The target is a PD(D/E)XK endonuclease domain-containing protein from Clostridia.

Target sequence: MSSNINFNTENEMINEARHILSGMGITSFLGVPCFSRCIDLVLSIDNKLIAIEFKLHDWRRGMIQAEHHLVAVDFSYVCLPAKSVTEKMQNMFVKSDVGLMMFTVNGKSPFKIIFPAKPSKKKWDIGERWLRKALETGVAR

Starting minibinder sequence: NLYLEAFEVLQRARRGELTKKQAYRKFAEVMKKAGYTEEEIEDMFKNYLKFAPDEYKPEGEEEQ

Co-folded model of the target and the binder:
Amino acid sequence: MSSNINFNTENEMINEARHILSGMGITSFLGVPCFSRCIDLVLSIDNKLIAIEFKLHDWRRGMIQAEHHLVAVDFSYVCLPAKSVTEKMQNMFVKSDVGLMMFTVNGKSPFKIIFPAKPSKKKWDIGERWLRKALETGVAR
Amino acid sequence: NLYLEAFEVLQRARRGELTKKQAYRKFAEVMKKAGYTEEEIEDMFKNYLKFAPDEYKPEGEEEQ
């Protein structure tokens, strides 16, 4: 089958990722408020918060957004449709704490990690508590 | 670059070249050189493992 994923919108990619994550028993939270912004998707795995910002093309803007989330989460990623990693992308991501994922359709996991996220150096206790409260109250659906 | 070395260890594991134990040991060795604590390394690996396909080399088939 073709591995060429044809997403017209970020929401299509996000929804497919959530479907696959659900099949893996991983709870995900959509559009989680974080200060004056929204995080596309938040996962809680082994009591660690993971933020994922989805982009169809603009990985640079994705990095900026994902870096902002580091004040509230343990790990932060940009997720792109599967594509080649350029030398420029590699240079930028290896210097950043933000990780890089590619969306995959093999059905075992929605994500192929290209560069693992590094633990946040700027997580703020108040930001994290606010985010966790938002998750518990069902604000992020 | 130490981060690239660590990433290659994870990719070797994903290609079925390393068991999970071997991958963790090699990954931890590189990341300790990069200044990460054992707790940070374990967290990184656990989170990575949640997204990796179940294609790791079975335990007992070590690369030696």

Every structure and binding effect described here is computed rather than measured.

## Trial 1: positions 7, 10 and 36

The binder edits are phenylalanine 7 to leucine, leucine 10 to methionine and tyrosine 36 to glutamate. In helix 1, Phe7 rests on target Phe115 and Pro116, and Leu10 grazes that proline; Tyr36, in a loop, meets target Pro119. The combination is likely a large setback. No reliable complex emerges. Lost ring packing may contribute, but the edits cannot be judged separately.

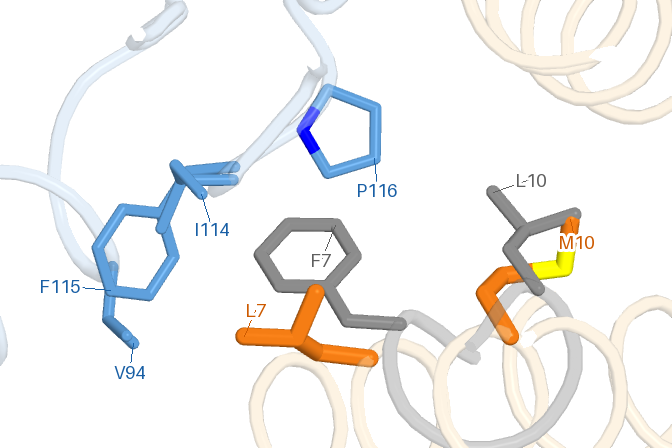
Phenylalanine 7 to leucine and leucine 10 to methionine, with old side chains gray, new ones orange, and target Val94, Ile114, Phe115 and Pro116 blue. Dashes in these pictures mark polar contacts in a single prediction; the description keeps to bonds found in a majority of the models.

## Trial 2: positions 7 and 52

This trial changes phenylalanine 7 to valine and alanine 52 to asparagine. Binder Phe7 touches target Phe115 and Pro116, while the binder's loop residue Ala52 has no stable partner. The pair greatly weakens predicted binding. The binder's placement is uncertain, so contacts cannot explain the loss.

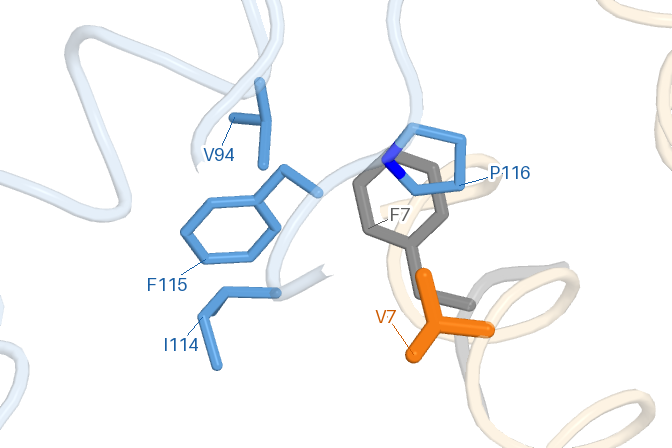
Phenylalanine 7 to valine, overlaid on the earlier pose near target Phe115 and Pro116.

## Trial 3: positions 7 and 51

Phenylalanine 7 to leucine accompanies phenylalanine 51 to valine. Binder Phe7 lies against target Phe115 and Pro116; Phe51, in helix 3, sits among target Leu43, Ile45, Met101, Phe111 and Ile113. According to the prediction, this variant binds far worse than the running best. It has no dependable pose. Valine may be too short to fill the hydrophobic pocket around position 51, though that edit is not isolated.

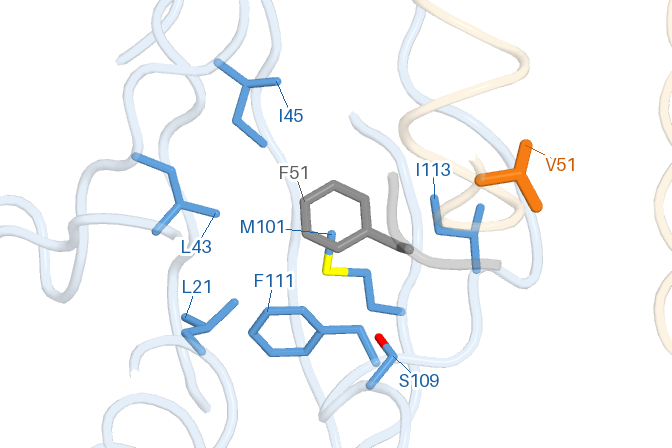
Phenylalanine 51 to valine, overlaid on the earlier pose among target Leu43, Ile45, Met101, Phe111 and Ile113.

## Trial 4: position 10

The single edit is leucine 10 to tryptophan, where the binder only brushes target Pro116. The bottom line is much poorer predicted binding. No trustworthy interface is available to inspect, but the bulky indole may crowd the target or disturb the binder's own packing.

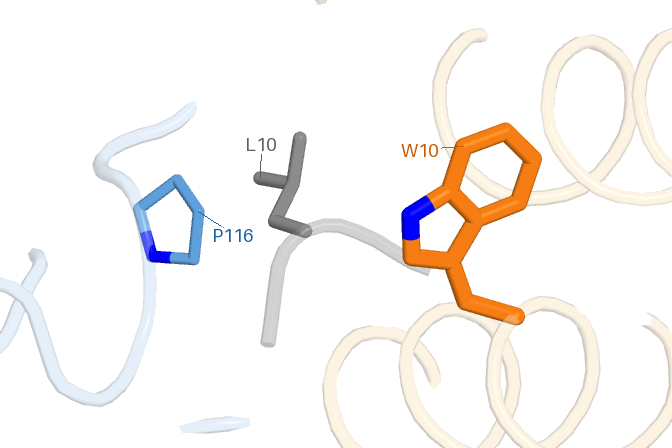
Leucine 10 to tryptophan, overlaid on the earlier pose beside target Pro116.

## Trial 5: position 53

Proline 53 to leucine alters a binder loop residue that leans on target Lys108. Placed in the running best, the edit shifts computed binding sharply for the worse. The variant cannot be positioned with confidence. Proline restricts the backbone, so it plausibly holds this loop in a shape that leucine cannot maintain.

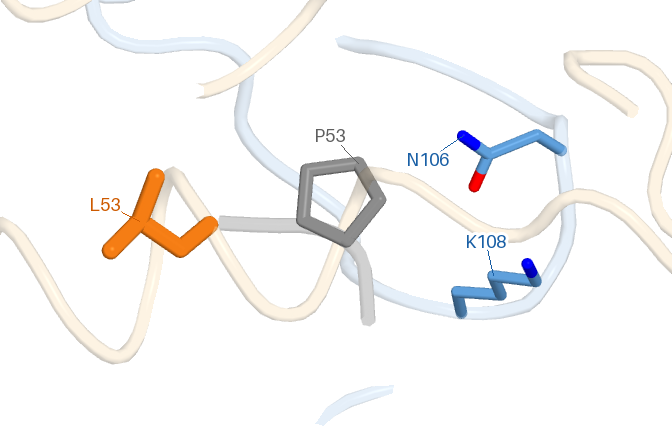
Proline 53 to leucine, overlaid on the earlier pose near target Asn106 and Lys108.

## Trial 6: positions 8, 14 and 52

The edits are glutamate 8 to glutamine, arginine 14 to glutamine and alanine 52 to asparagine. Binder Glu8 and Ala52 make no lasting contact, and Arg14, in helix 1, skims target Lys112 and Ile113. Once these edits are in the sequence, affinity is expected to be much higher, and all three are carried forward.

Binder Asn52 now lies against target Lys112 and Ile113 and hydrogen bonds to the Ile113 backbone. Gln8 still has no partner, and Gln14 only brushes target Lys112. Elsewhere, binder Leu10 settles onto target Pro116, while binder Met44, Asn47 and Phe51 lose some packing. An amide anchoring the loop to a target strand is a plausible reason for the gain, although Asn52 is not tested alone and also appears in the unsuccessful pair of trial 2.

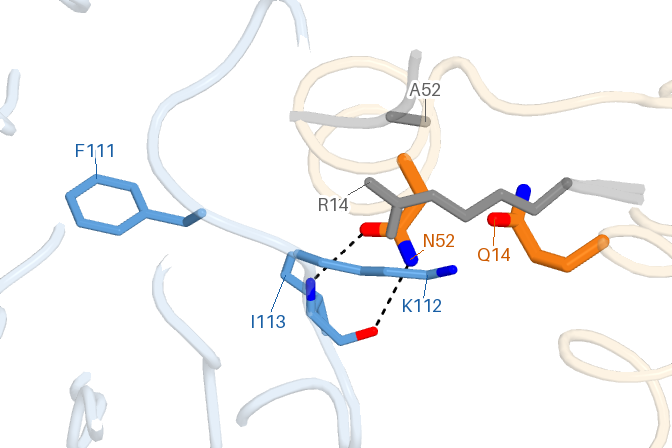
Alanine 52 to asparagine and arginine 14 to glutamine, with target Phe111, Lys112 and Ile113.

## Trial 7: position 7

Phenylalanine 7 to tyrosine adds a hydroxyl to a binder ring now touching target Val94, Phe115 and Pro116. The edit is likely a setback. Tyr7 keeps target Phe115 and gains Ile114 but leaves Val94 and Pro116, while binder Phe51 regains target Leu43. The longer, more polar side chain may fit this nonpolar patch less comfortably.

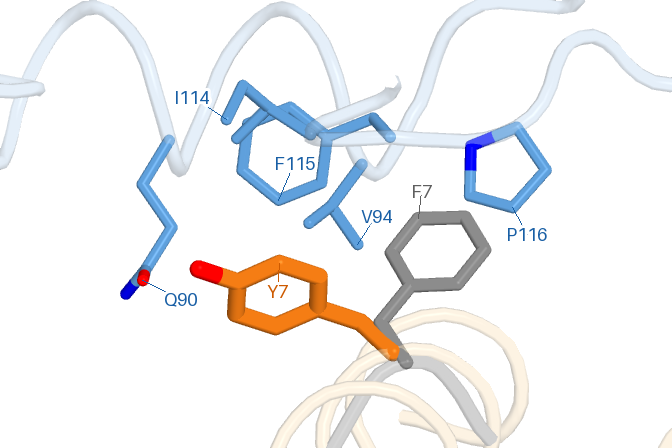
Phenylalanine 7 to tyrosine, with target Val94, Ile114, Phe115 and Pro116.

## Trial 8: positions 3, 14 and 40

This trial combines tyrosine 3 to phenylalanine, glutamine 14 to arginine and glutamate 40 to arginine. In helix 1, Tyr3 meets target Lys118 and Gln14 grazes target Lys112; in helix 3, Glu40 rests on target Pro119. The set greatly weakens modelled binding and yields no reliable pose. Removing a hydroxyl or adding positive charge near target lysines could each be responsible.

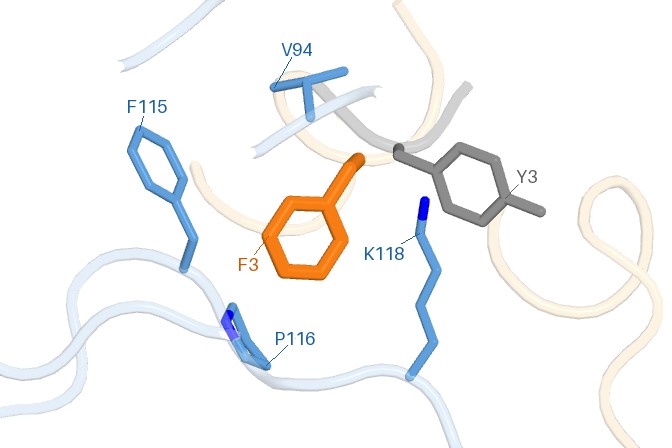
Tyrosine 3 to phenylalanine, overlaid on the earlier pose near target Val94, Pro116 and Lys118.

## Trial 9: positions 7, 36 and 51

The edits are phenylalanine 7 to valine, tyrosine 36 to arginine and phenylalanine 51 to valine. Binder Phe7 covers the patch around target Phe115, Tyr36 touches target Lys118 and Pro119, and Phe51 fills the hydrophobic pocket. According to the prediction, the variant binds far worse than the running best. Its contacts are unresolved; replacing three aromatic rings together probably removes too much packing.

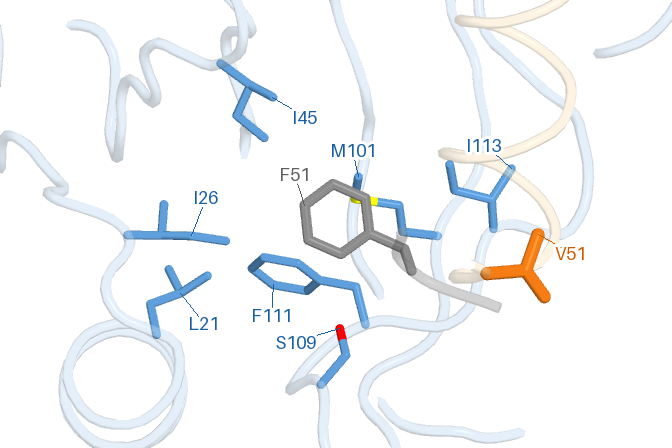
Phenylalanine 51 to valine, overlaid on the earlier pose among target Ile26, Ile45, Met101, Phe111 and Ile113.

## Trial 10: position 48

Tyrosine 48 to glutamate replaces a ring in binder helix 3 that lies on target Ile113. The net result is much poorer predicted binding. No credible pose is found. Glutamate probably gives up hydrophobic contact while placing a charge where shedding water is costly.

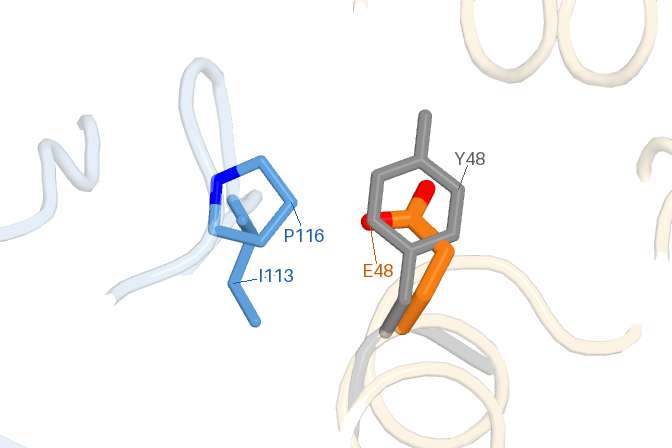
Tyrosine 48 to glutamate, overlaid on the earlier pose near target Ile113 and Pro116.

## Trial 11: position 55

Glutamate 55 to glycine changes a binder loop residue with no persistent target contact. Placed in the running best, it shifts predicted binding favorably and is carried forward. Gly55 has no steady partner either, so contacts do not explain the gain. Added backbone freedom or the removal of a charge might help.

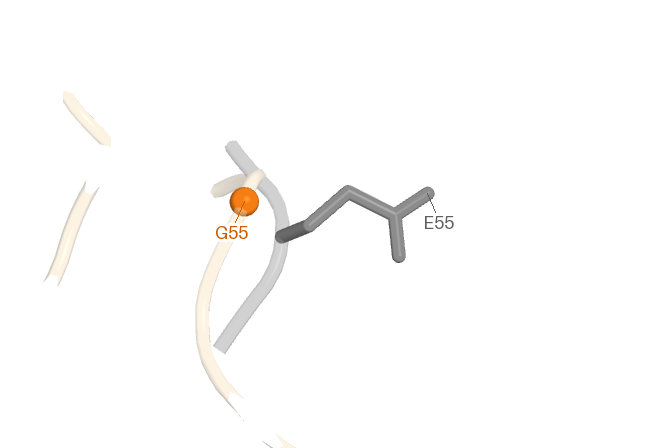
Glutamate 55 to glycine, with no target residue close enough to be drawn.

## Trial 12: positions 7 and 50

Phenylalanine 7 to valine is paired with lysine 50 to arginine. Binder Phe7 touches target Val94, Phe115 and Pro116, and Lys50, in helix 3, lies along target Ile26 and Ile45. Once both edits are in place, affinity is predicted to be higher, and the variant becomes the running best.

Arg50 keeps the isoleucine contacts and adds a salt bridge to target Asp46. Val7 retains only target Phe115, but binder Tyr3 now reaches target Val94 and hydrogen bonds to the backbone of target Pro116. The gain may come from the new charge pair, from valine making room for Tyr3, or from both. Val7 also appears in the losses of trials 2 and 9, which shows that a poor combination need not rule out each of its edits.

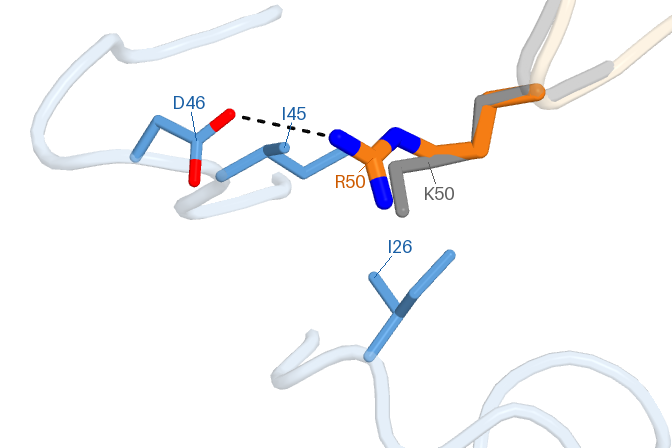
Lysine 50 to arginine, with target Ile26, Ile45 and Asp46.

## Trial 13: positions 43, 47 and 51

Binder helix 3 receives aspartate 43 to tryptophan, asparagine 47 to methionine and phenylalanine 51 to threonine. Asp43 forms a salt bridge with target Lys48 and touches target Phe75, Asn47 makes only glancing contacts, and Phe51 occupies the pocket. Together the edits are likely a large setback.

Trp43 lies against target Asp46 and Lys48 without a salt bridge, and Met47 meets target Ile45, Ile50 and Phe75. Thr51 keeps only a backbone hydrogen bond to target Ser109. Emptying the pocket and breaking the charge pair probably outweigh the added packing.

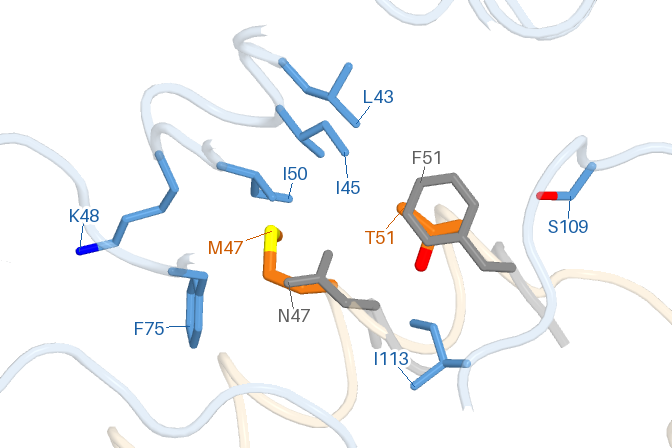
Phenylalanine 51 to threonine and asparagine 47 to methionine, with target Ile45, Ile50, Phe75 and Ser109.

## Trial 14: position 47

Asparagine 47 to isoleucine alters a binder residue that skims target Ile45, Ile50, Phe75 and Ile113. The edit leaves predicted binding about unchanged and is not kept. Ile47 fits against target Ile50 and Phe75, but binder Arg50 loses target Ile45 and the Asp46 salt bridge, bonding instead to the backbone of target Met24. The gains and losses may cancel.

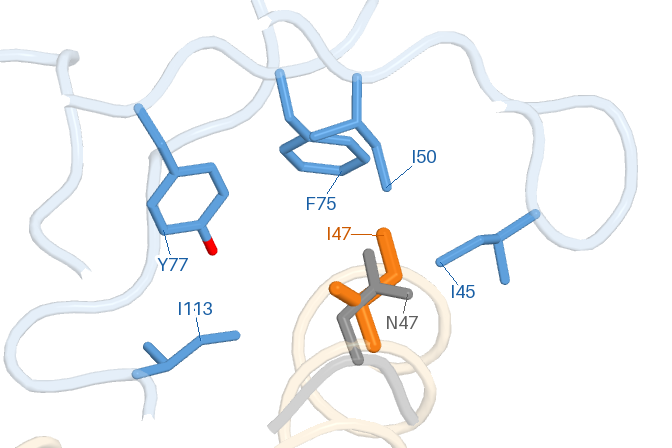
Asparagine 47 to isoleucine, with target Ile45, Ile50, Phe75 and Ile113.

## Trial 15: position 46

Lysine 46 to glycine removes a side chain in binder helix 3 that lightly touches target Asp46. According to the prediction, the variant binds much like the running best, which stays in place. Gly46 has no stable contact, and binder Tyr36 loses target Lys118. The lysine at position 46 apparently contributes little, despite the opposite charge nearby.

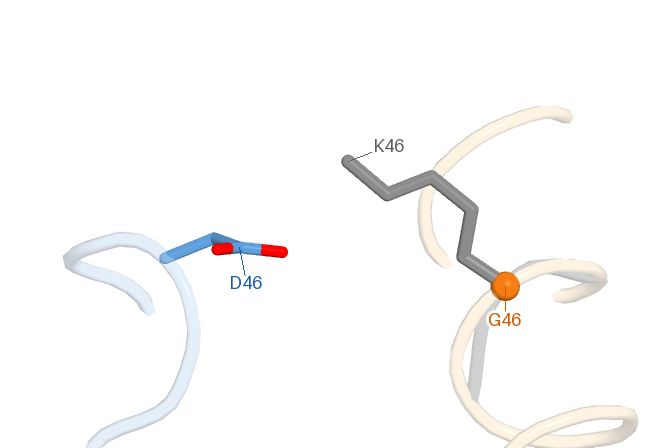
Lysine 46 to glycine, beside target Asp46.

## Trial 16: positions 4, 36 and 51

The edits are leucine 4 to threonine, tyrosine 36 to aspartate and phenylalanine 51 to methionine. Binder Leu4, in helix 1, rests on target Gln90 and Val94, Tyr36 on target Lys118 and Pro119, and Phe51 in the pocket. The bottom line is far poorer computed binding.

Thr4 hydrogen bonds to target Gln90, and binder Asp36 and Glu40 form salt bridges with target Lys118 and Lys121, respectively. Met51 touches target Tyr77, Phe111 and Ile113 but misses Ile26, Ile45 and Met101, and binder Asp43 loses its contacts. The new polar pairs seem a poor trade for the lost packing, though no single edit can be blamed.

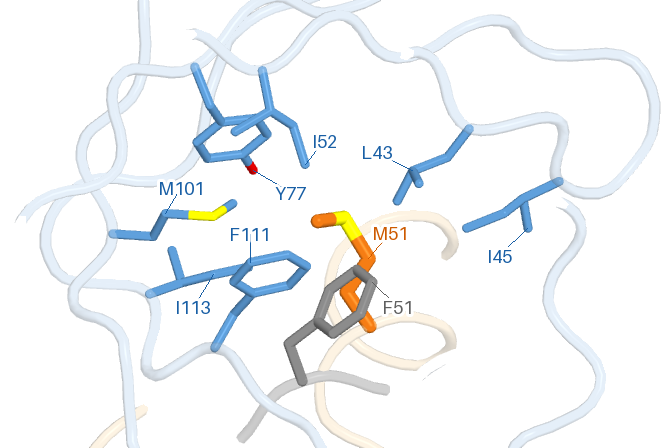
Phenylalanine 51 to methionine, with target Ile45, Tyr77, Met101, Phe111 and Ile113.

## Trial 17: position 52

Asparagine 52 to aspartate changes the binder residue that lies against target Lys112 and Ile113 and bonds to the latter's backbone. With this edit in the sequence, affinity is expected to be much lower. The pose shifts, and Asp52 instead hydrogen bonds to target Ser36, forms a salt bridge with target Arg37 and touches target His68. Aspartate lacks the amide's hydrogen bond donor, which may be why the original attachment is lost.

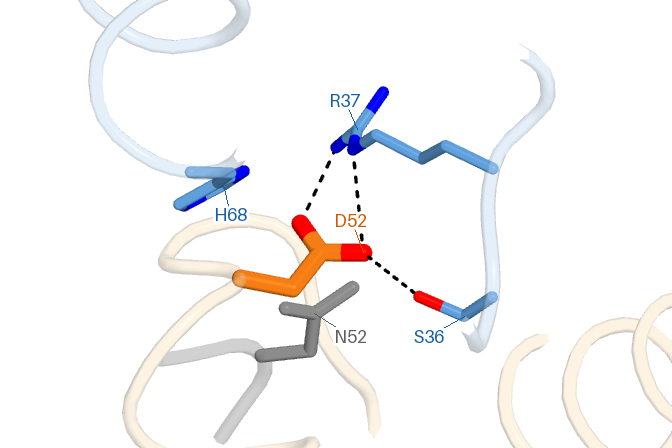
Asparagine 52 to aspartate, with the earlier binder overlaid on the new pose near target Ser36, Arg37 and His68.

## Trial 18: position 4

Leucine 4 to alanine shortens the binder side chain that meets target Gln90 and Val94. The edit is likely a wash and is not kept. Ala4 only grazes target Val94, while binder Met44 gains contact with target Pro116. The leucine's packing appears either minor or readily compensated.

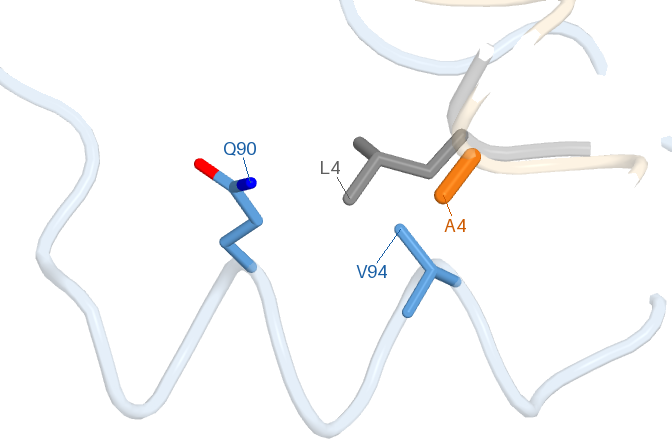
Leucine 4 to alanine, with target Gln90 and Val94.

## The overall best design

The best design is the trial 12 variant, which has a confidently modelled interface and is predicted to bind far better than the start. It carries glutamate 8 to glutamine, arginine 14 to glutamine, alanine 52 to asparagine, glutamate 55 to glycine, phenylalanine 7 to valine and lysine 50 to arginine.

Final sequence: NLYLEAVQVLQRAQRGELTKKQAYRKFAEVMKKAGYTEEEIEDMFKNYLRFNPDGYKPEGEEEQ

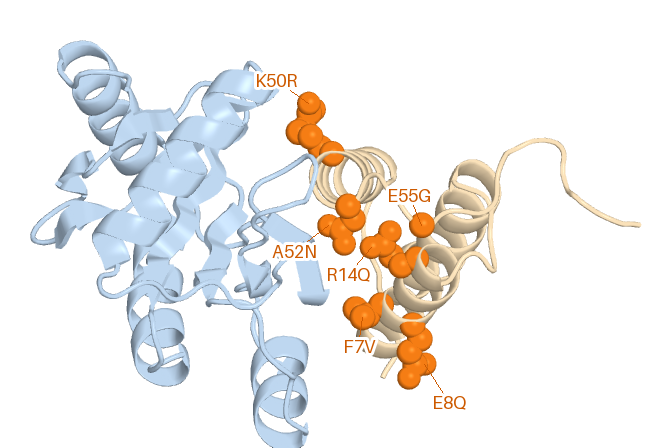
The final complex, with the target pale blue, the binder pale orange and side chains that differ from the start as orange spheres.

## What this target wants from a binder

The predictions favor an interface built around binder helix 3 and the loop after it. Phe51 fills the pocket of target Ile26, Ile45, Met101, Phe111 and Ile113; every variant replacing it fares far worse, though always alongside other edits. Single edits support tyrosine at 48 against target Ile113, a neutral amide at 52 bonded to that residue's backbone, proline at 53 and glycine at 55. Nearby, binder Asp43, Arg50 and Asp54 pair with target Lys48, Asp46 and Lys108, respectively.

Along target Phe115 to Pro119, the favored design uses tyrosines at binder positions 3 and 36, leucine at 10 and a nonpolar residue at 7, where valine serves in the company of the other retained edits. Binder positions 4, 46 and 47 tolerate the single edits tried.

The predictions disfavor tyrosine at 7, tryptophan at 10, negative charge at 48 or 52, leucine at 53, and combinations that give up pocket packing for contacts elsewhere.